# Sequence changes in a nanobody modelled against BolA

The target was the cell division protein BolA from Pseudomonadota.

Target sequence: MSVQSTIENKLNEALKPAFLEVVNESHQHAGHAHGSTDSHFKAVIVSSAFDGVGMVARHQHVYKILAEMMNNPIHALVLKTYTAEEWQKQQG

Starting nanobody (numbered sequentially along the chain): QVQLVESGGGSVQAGGSLRLSCAASGNFDSIYNFGWFRQAPGKEREGVAALNRRSGITYYADSVKGRFTVSLDNAKNTVYLQMNSLKPEDTALYYCAAGTRRGTVGVDGEPFFNYWGQGTQVTVSA

Structure prediction before any mutation:
């Protein structure tokens, strides 16, 4: 199972999101000290688990779900978290 | 542009089975996710099952888990919903839906579905 698929499975199980996109961005950091394969990811997460939850707490929760993968192999994880209402407002 | 046509609805006794079909046409390659939704009289439409076309990962509402199975035949551009052990509370108008955004859409992801069928009625009598 790939690192990306493992991230997806953990987030889907824990947050049951309305929408989840995980992007492996490691190739954008090739040639840097931390730019190996499977090191840099971005996740867009739309979930009701974030209703009434502040941004810092949302991100802390996601990092806790993925704790065993941080620094082994994930070096960087960019998070974009939304409630359904927030997602609708961002769409315009 | 994508068009979705449901079929396979009908009347069945409790405990019976039905298989719904959703034929997709048009720009099928633009679709990343399929979903099945249902709306009973006087209730809000709810997600029943969702399927990611590329990974094959599936999601189900708790009320149908273990009884319903969503599947895809890529060669026929057709999504199925196998419904077993049907109950009167499964009575609803069932919709097929397709989403074109890259990513995975769960059963609560109605806003992420861009294309919708006309619906097919399922009636389960006691």
């Amino acid at each position: 199972m790939s690192v990306q698929s493992t991230i997806e499975n953990k987030l889907n199980e824990a947050l049951k999101p309305a929408f989840l996109e995980v992007v492996n961005e490691s190739h954008q950091h090739a040639g840097h000290a931390h730019g190996s394969t499977d090191s840099h990811f971005k996740a867009v997460i739309v979930s009701s688990a974030f209703d009434g939850v502040g941004m810092v707490a949302r991100h802390q929760h996601v990092y806790k779900i993925l704790a065993e993968m941080m620094n082994n192999p994930i070096h960087a994880l960019v998070l974009k978290t939304y409630t359904a209402e927030e997602w609708q407002k961002q769409q315009g | 542009q994508v068009q979705l046509v449901e079929s396979g609805g009908g009347s069945v006794q409790a405990g019976g089975s039905l298989r719904l079909s959703c034929a997709a046409s048009g720009n099928f390659d633009s679709i990343y996710n399929f979903g099945w939704f249902r709306q009973a009289p006087g209730k809000e439409r709810e997600g029943v099952a969702a399927l990611n076309r590329r990974s094959g990962i599936t999601y189900y509402a708790d009320s149908v888990k273990g009884r319903f199975t969503v599947s895809l035949d890529n060669a026929k551009n057709t999504v199925y919903l196998q419904m077993n052990s049907l109950k009167p509370e499964d009575t609803a108008l069932y919709y097929c839906a397709a989403g074109t955004r890259r990513g995975t859409v769960g059963v609560d992801g109605e806003p992420f579905f861009n294309y919708w069928g006309q619906g097919t009625q399922v009636t389960v009598s006691a």

All structures and binding outcomes described here were computed, and none was measured.

Mutant 1. Tyr59His + Arg101Phe + Thr104Tyr + Gly109Tyr was predicted to bind far worse than the starting nanobody, the initial lead. In that lead, binder Tyr59 in CDR2 hydrogen-bonded to target Asn12. In CDR3, Arg101 lay against target Phe19 and Trp87, Thr104 shared a backbone hydrogen bond with target Leu20, and Gly109 grazed target Ala18. The mutant could not be placed reliably, leaving the cause unresolved.

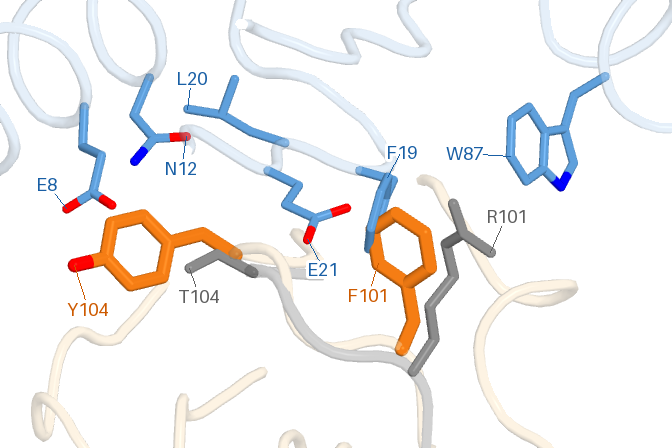
Arg101Phe and Thr104Tyr overlaid on the earlier pose near target Glu8, Phe19, Leu20 and Trp87, with old side chains gray, new ones orange and target residues blue. Each close-up shows one of several predicted models, with close polar atoms joined by dashes; only those that persist from model to model count as bonds in the text.

Mutant 2. Asp108Tyr + Pro111Tyr + Phe112Tyr was strongly disfavored by the calculation and gave no dependable pose. Binder Asp108 and Pro111 had only brushed target Ala18 and Gln88, respectively, whereas Phe112 had rested on target Phe19, Val46 and Trp87. A hydroxyl may have been poorly suited to that hydrophobic patch, although its effect was not isolated.

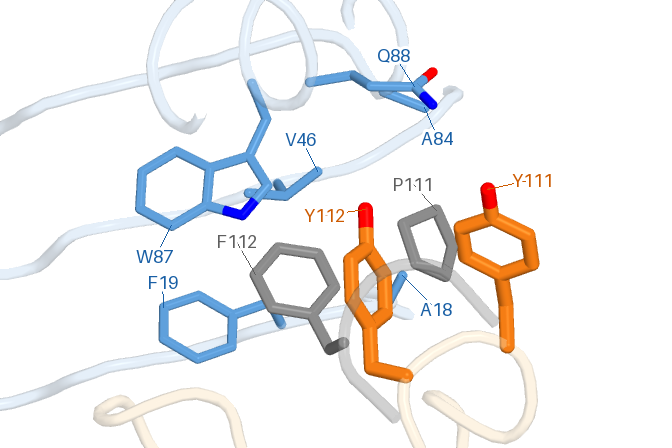
Phe112Tyr and Pro111Tyr near target Phe19, Val46, Trp87 and Gln88.

Mutant 3. Gly103Thr + Gly109Arg was predicted to be highly deleterious, and its binding mode was uncertain. Binder Gly103 had skirted target Phe19, Leu20 and Glu21, and Gly109 had skirted target Ala18. Because glycine permits backbone turns that other residues resist, either change could have distorted CDR3.

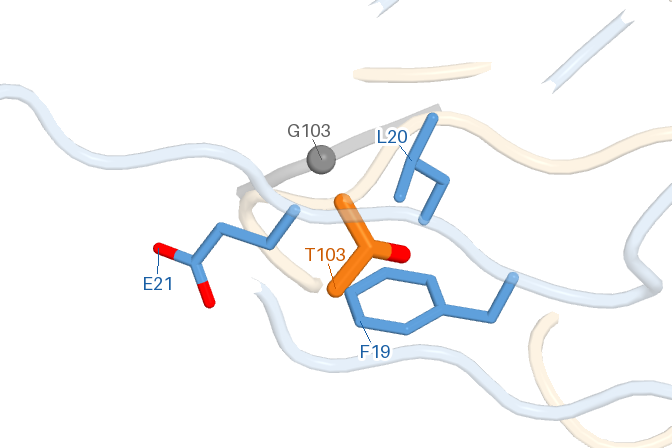
Gly103Thr overlaid on the earlier pose beside target Phe19, Leu20 and Glu21.

Mutant 4. Gly106Val + Asp108Phe was expected to reduce affinity sharply. Binder Gly106 had formed a backbone hydrogen bond with Ala18 in a target strand, and Asp108 had lain at the edge of the same residue. No reliable complex emerged to show which change interfered.

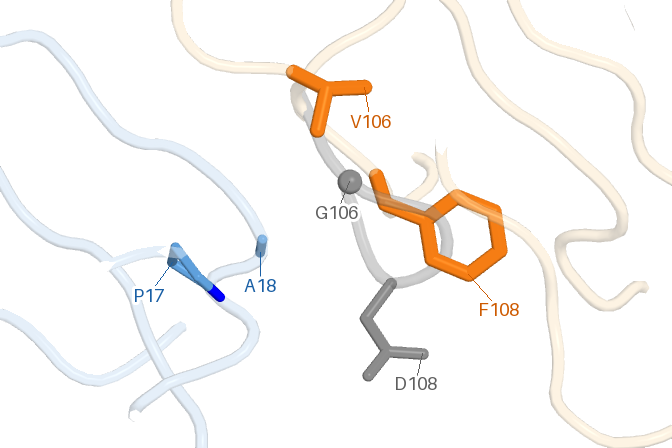
Gly106Val and Asp108Phe overlaid on the earlier pose beside target Pro17 and Ala18.

Mutant 5. Arg101Leu + Gly106Tyr was predicted to be beneficial and became the current lead. Binder Tyr106 kept the backbone bond to target Ala18 while making side-chain contact with target Asn12, Pro17, Ala18, Phe19 and Leu20. Leu101 retained target Phe19 but lost Trp87, and binder Tyr59 gave up its hydrogen bond and packing with target Asn12. The surface covered by the new ring plausibly outweighed these losses.

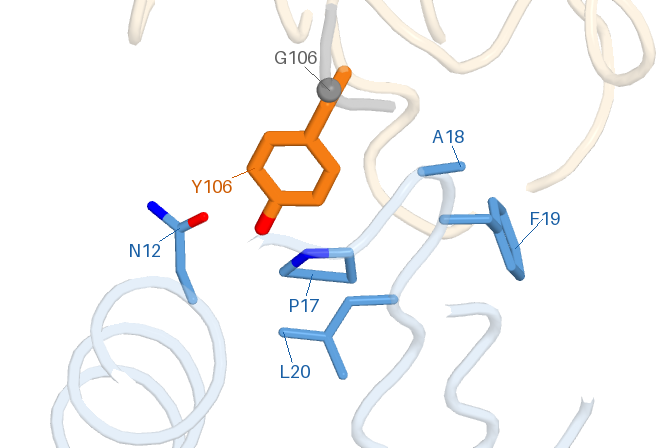
Gly106Tyr with target Asn12, Pro17, Ala18, Phe19 and Leu20.

Mutant 6. With Gly103Lys + Thr104Phe + Tyr106Leu + Asp108Leu, the modelled interface deteriorated severely, and no trustworthy pose remained. The changes removed the binder's broadly contacting Tyr106 ring and enlarged two residues beside target Leu20. Lost packing and crowding along the target strand were both possible causes.

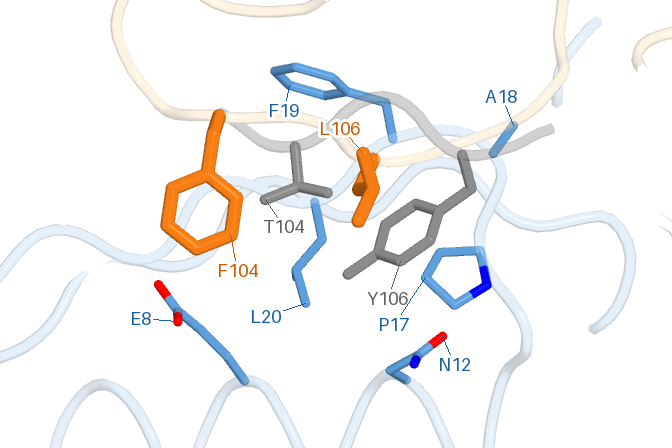
Tyr106Leu and Thr104Phe overlaid on the earlier pose near target Glu8, Asn12 and Pro17 through Leu20.

Mutant 7. Thr104Phe + Gly109Tyr was predicted to bind much worse than the current lead and could not be positioned with confidence. Aromatic rings replaced two small binder residues, one backbone-bonded to target Leu20 and the other just reaching target Ala18. As in mutant 3, loss of Gly109 may have constrained the loop.

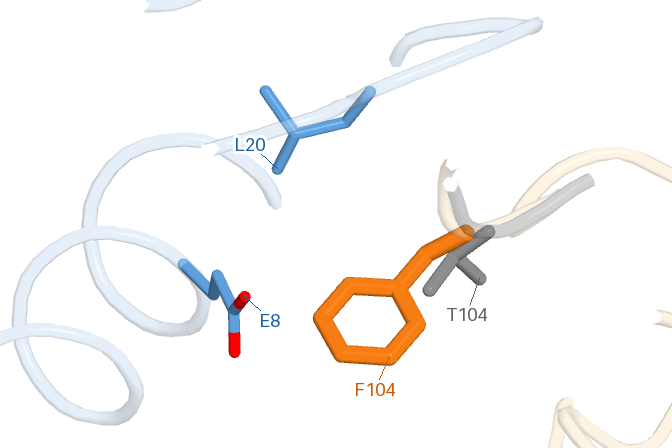
Thr104Phe near target Glu8 and Leu20.

Mutant 8. Leu101Arg + Tyr106Gly + Asp108Gly + Phe113Met was disfavored by the calculation. Binder Arg101 regained target Trp87 and formed a salt bridge with target Glu21, while binder Tyr59 recovered its hydrogen bond to target Asn12. Gly106, however, kept only the backbone bond. Binder position 108 stayed peripheral, and 113 had no persistent target contact before or after. The recovered polar contacts apparently did not compensate for the missing ring.

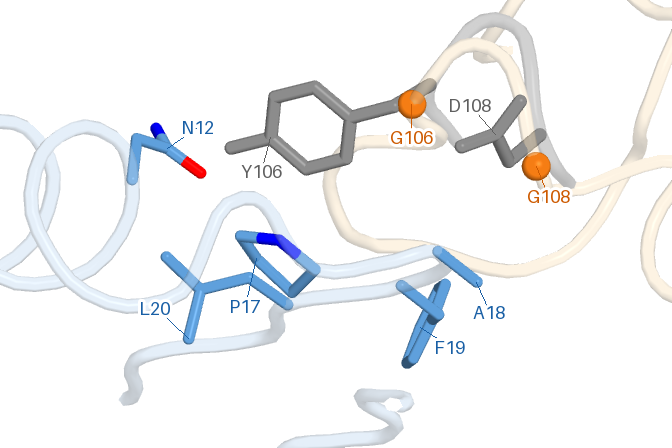
Tyr106Gly and Asp108Gly near target Asn12 and Pro17 through Leu20.

Mutant 9. Thr104Ile + Asp108Gly + Pro111Phe was expected to enhance affinity and was carried forward as the current lead. Binder Ile104 preserved the backbone bond to target Leu20 and added contact with Glu8 in a target helix. Phe111 settled against target Gln88, which proline had hardly reached, and Gly108 remained marginal to target Ala18. The larger nonpolar side chains probably helped by covering the aliphatic portions of these polar target residues.

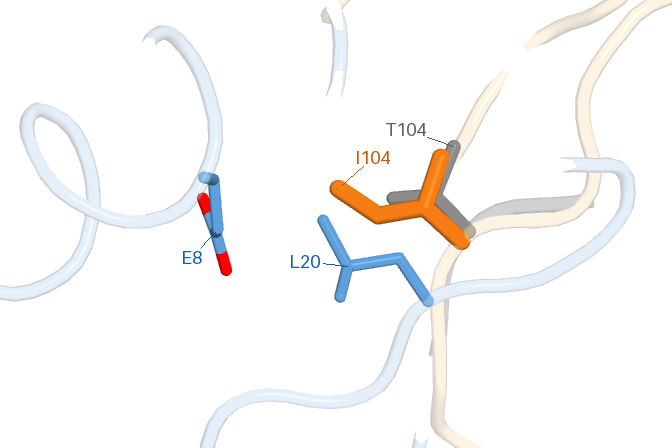
Thr104Ile with target Glu8 and Leu20.

Mutant 10. Ile104Thr + Tyr106Gly + Glu110Thr + Phe111Glu was predicted to be strongly deleterious. Both backbone bonds survived, but the binder lost the Ile104 contact with target Glu8 and all packing by Tyr106. Glu111 only grazed target Ala84 and Gln88, and binder position 110 still made no steady contact. Although binder Tyr59 re-engaged target Asn12, the result suggested that strand pairing needed support from side-chain packing.

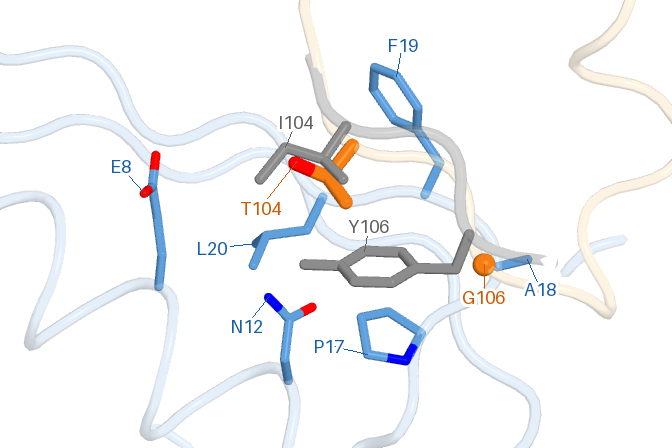
Tyr106Gly and Ile104Thr near target Glu8, Asn12 and Pro17 through Leu20.

Mutant 11. The calculation heavily disfavored Gly103Ser + Phe112Tyr, which had no well-defined pose. In the current lead, binder Gly103 bordered target Phe19 through Glu21, and Phe112 contacted target Ala18, Phe19, Val46 and Trp87. A side chain at 103 or a hydroxyl at 112 might have been responsible, since each had also appeared in earlier disfavored mutants.

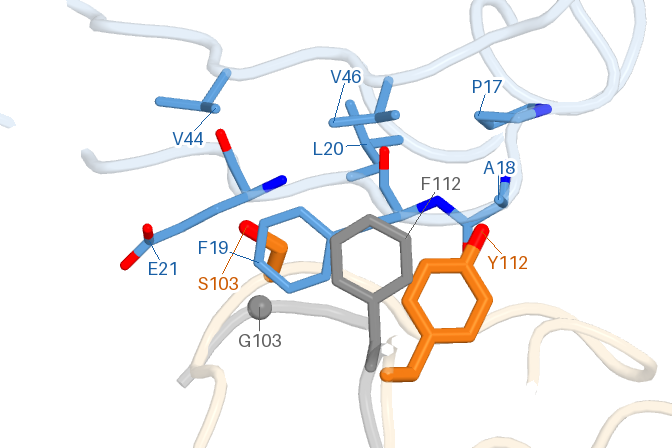
Phe112Tyr and Gly103Ser overlaid on the earlier pose near target Ala18 through Glu21 and Val46.

Mutant 12. Tyr106Lys + Gly108Val was predicted to bind far worse, with no reliable placement. A flexible, charged chain presumably could not reproduce the broad contact of binder Tyr106 with target Asn12 and Pro17 through Leu20. The branched valine beside target Ala18 may also have restricted the loop.

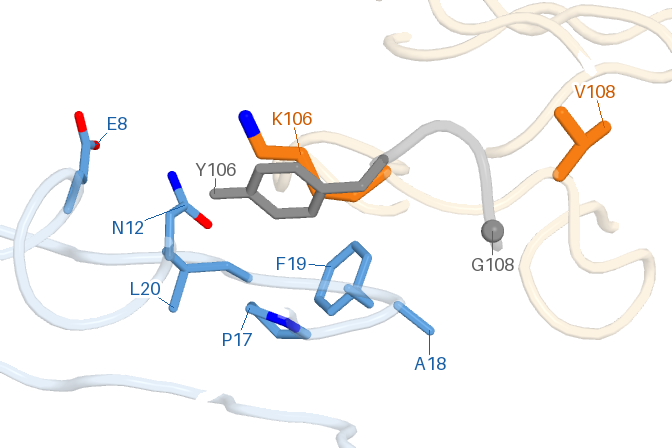
Tyr106Lys and Gly108Val near target Asn12 and Pro17 through Leu20.

Mutant 13. Tyr59His + Tyr106His + Gly108Ala + Phe111Asn caused a large deterioration of the modelled interface. Binder His106 held the backbone bond, but its packing shrank to target Ala18 alone. Asn111 hydrogen-bonded to target Gln88 in place of the phenylalanine packing, and binder positions 59 and 108 remained marginal. Smaller, more polar side chains thus appeared to be poor substitutes for the two large rings.

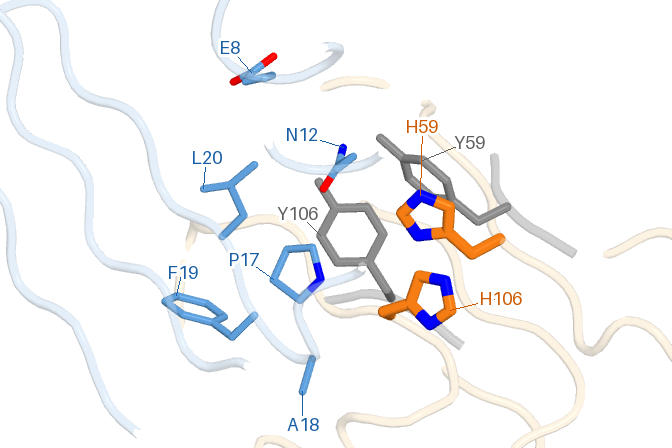
Tyr106His and Tyr59His near target Asn12 and Pro17 through Leu20.

Mutant 14. Leu101Gly + Tyr106Arg + Phe112Trp was expected to reduce affinity greatly and yielded no credible pose. All three binder positions had contacted target Phe19. Removing one side chain, charging another and enlarging the third could together have disrupted the hydrophobic cluster around it.

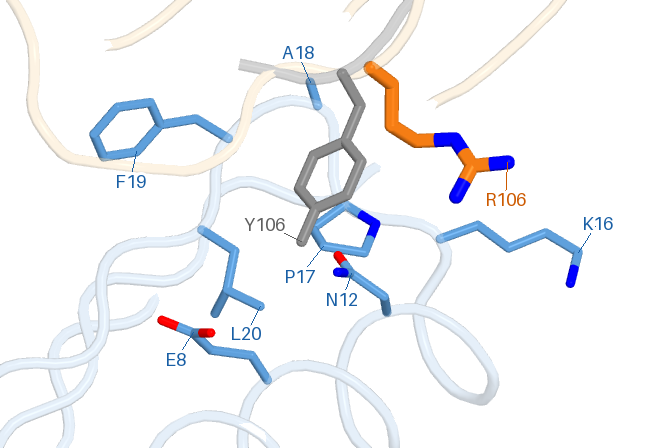
Tyr106Arg near target Asn12 and Lys16 through Leu20.

Mutant 15. Ser55Arg + Ile57Lys + Gly99Ala + Phe112Leu was favored by the calculation and became the current lead. Binder CDR2 positions 55 and 57, previously without steady contacts, now engaged the target's N-terminal helix. Arg55 lay against target Gln4, hydrogen-bonded to Ser5 and formed a salt bridge with Glu8, while Lys57 also hydrogen-bonded to target Ser5. Binder Leu112 lost target Val46 but kept Ala18, Phe19 and Trp87, and binder Ala99 made no lasting contact. In addition, binder Leu101 reached target Trp87, and Phe111 reached target Ala18 and Ala84. Long, basic side chains suited the polar, acidic helix face, but their contribution could not be separated from the CDR3 repacking.

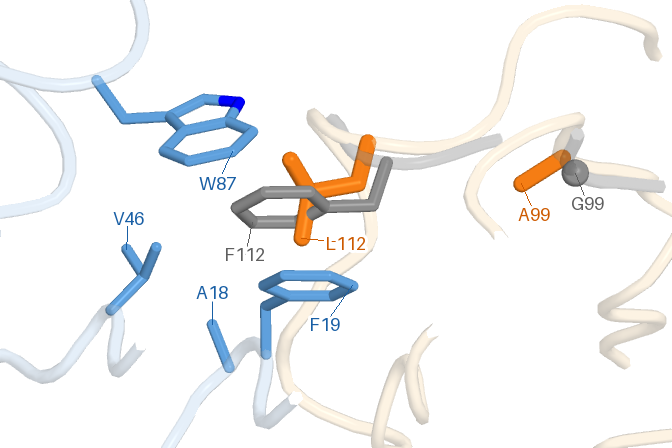
Phe112Leu and Gly99Ala with target Ala18, Phe19, Val46 and Trp87.

Mutant 16. Ile104Gln + Val105Leu + Gly108Met was predicted to be highly deleterious, and its pose was unresolved. Binder Ile104, by now contributing only its backbone bond to target Leu20, adjoined Val105, which rested on target Phe19. Both were beta-branched residues that favor an extended backbone, so replacing them may have loosened the strand pairing. Methionine also added bulk beside target Ala18.

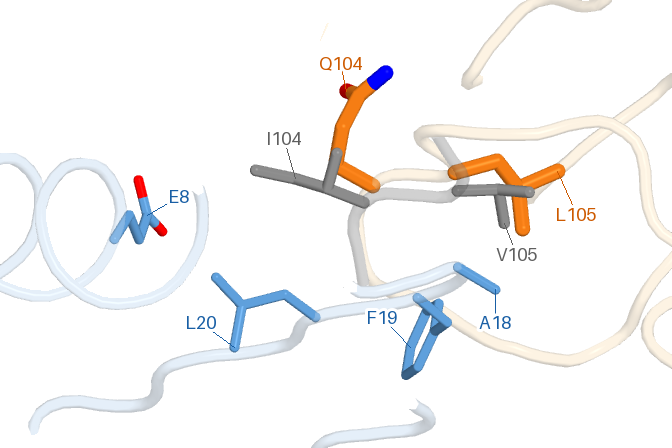
Ile104Gln and Val105Leu near target Glu8 and Ala18 through Leu20.

Mutant 17. Arg102His + Ile104Tyr + Leu112Ile was predicted to bind much worse. Binder Tyr104 kept the backbone bond and gained both packing and a hydrogen bond with target Glu8, while position 102 still only brushed target Glu21. Binder Ile112 lost target Ala18, and Arg55 lost target Gln4. These modest shifts did not readily explain so large a decline.

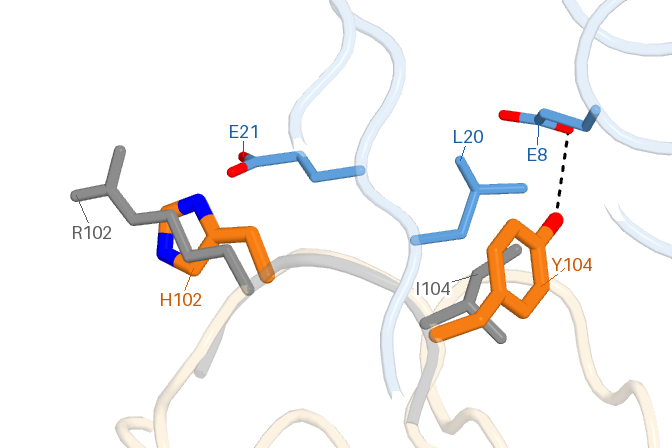
Ile104Tyr and Arg102His near target Glu8, Leu20 and Glu21.

The best design overall was mutant 15, which had a confidently modelled interface and was predicted to bind far better than the starting nanobody. It carried Ser55Arg + Ile57Lys + Gly99Ala + Arg101Leu + Thr104Ile + Gly106Tyr + Asp108Gly + Pro111Phe + Phe112Leu.

Final sequence: QVQLVESGGGSVQAGGSLRLSCAASGNFDSIYNFGWFRQAPGKEREGVAALNRRRGKTYYADSVKGRFTVSLDNAKNTVYLQMNSLKPEDTALYYCAAATLRGIVYVGGEFLFNYWGQGTQVTVSA

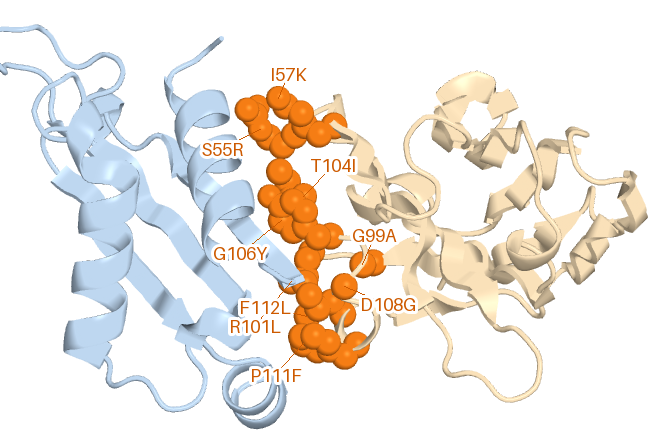
The final complex, with the target pale blue, the binder pale orange and side chains that differ from the start shown as orange spheres.

The predictions favored a CDR3 paired with the target strand through backbone bonds from binder positions 104 and 106 to target Leu20 and Ala18. Around target Phe19 and Trp87, they favored nonpolar side chains, supplied by binder Leu101, Val105 and Leu112. They also favored isoleucine at binder position 104, tyrosine at 106 spanning target Asn12 and Pro17 through Leu20, and phenylalanine at 111 against target Ala18, Ala84 and Gln88. In CDR2, long basic residues at 55 and 57 complemented target Gln4, Ser5 and Glu8.

Conversely, the predictions disfavored mutants that replaced binder Gly103, Tyr106 or Gly109, placed an aromatic ring at 104, made 111 polar, or put tyrosine, tryptophan or isoleucine at 112. Large hydrophobic residues at 108 likewise appeared only in disfavored mutants. Because every mutant combined several changes, these preferences were inferred from combinations and were not established for any single change.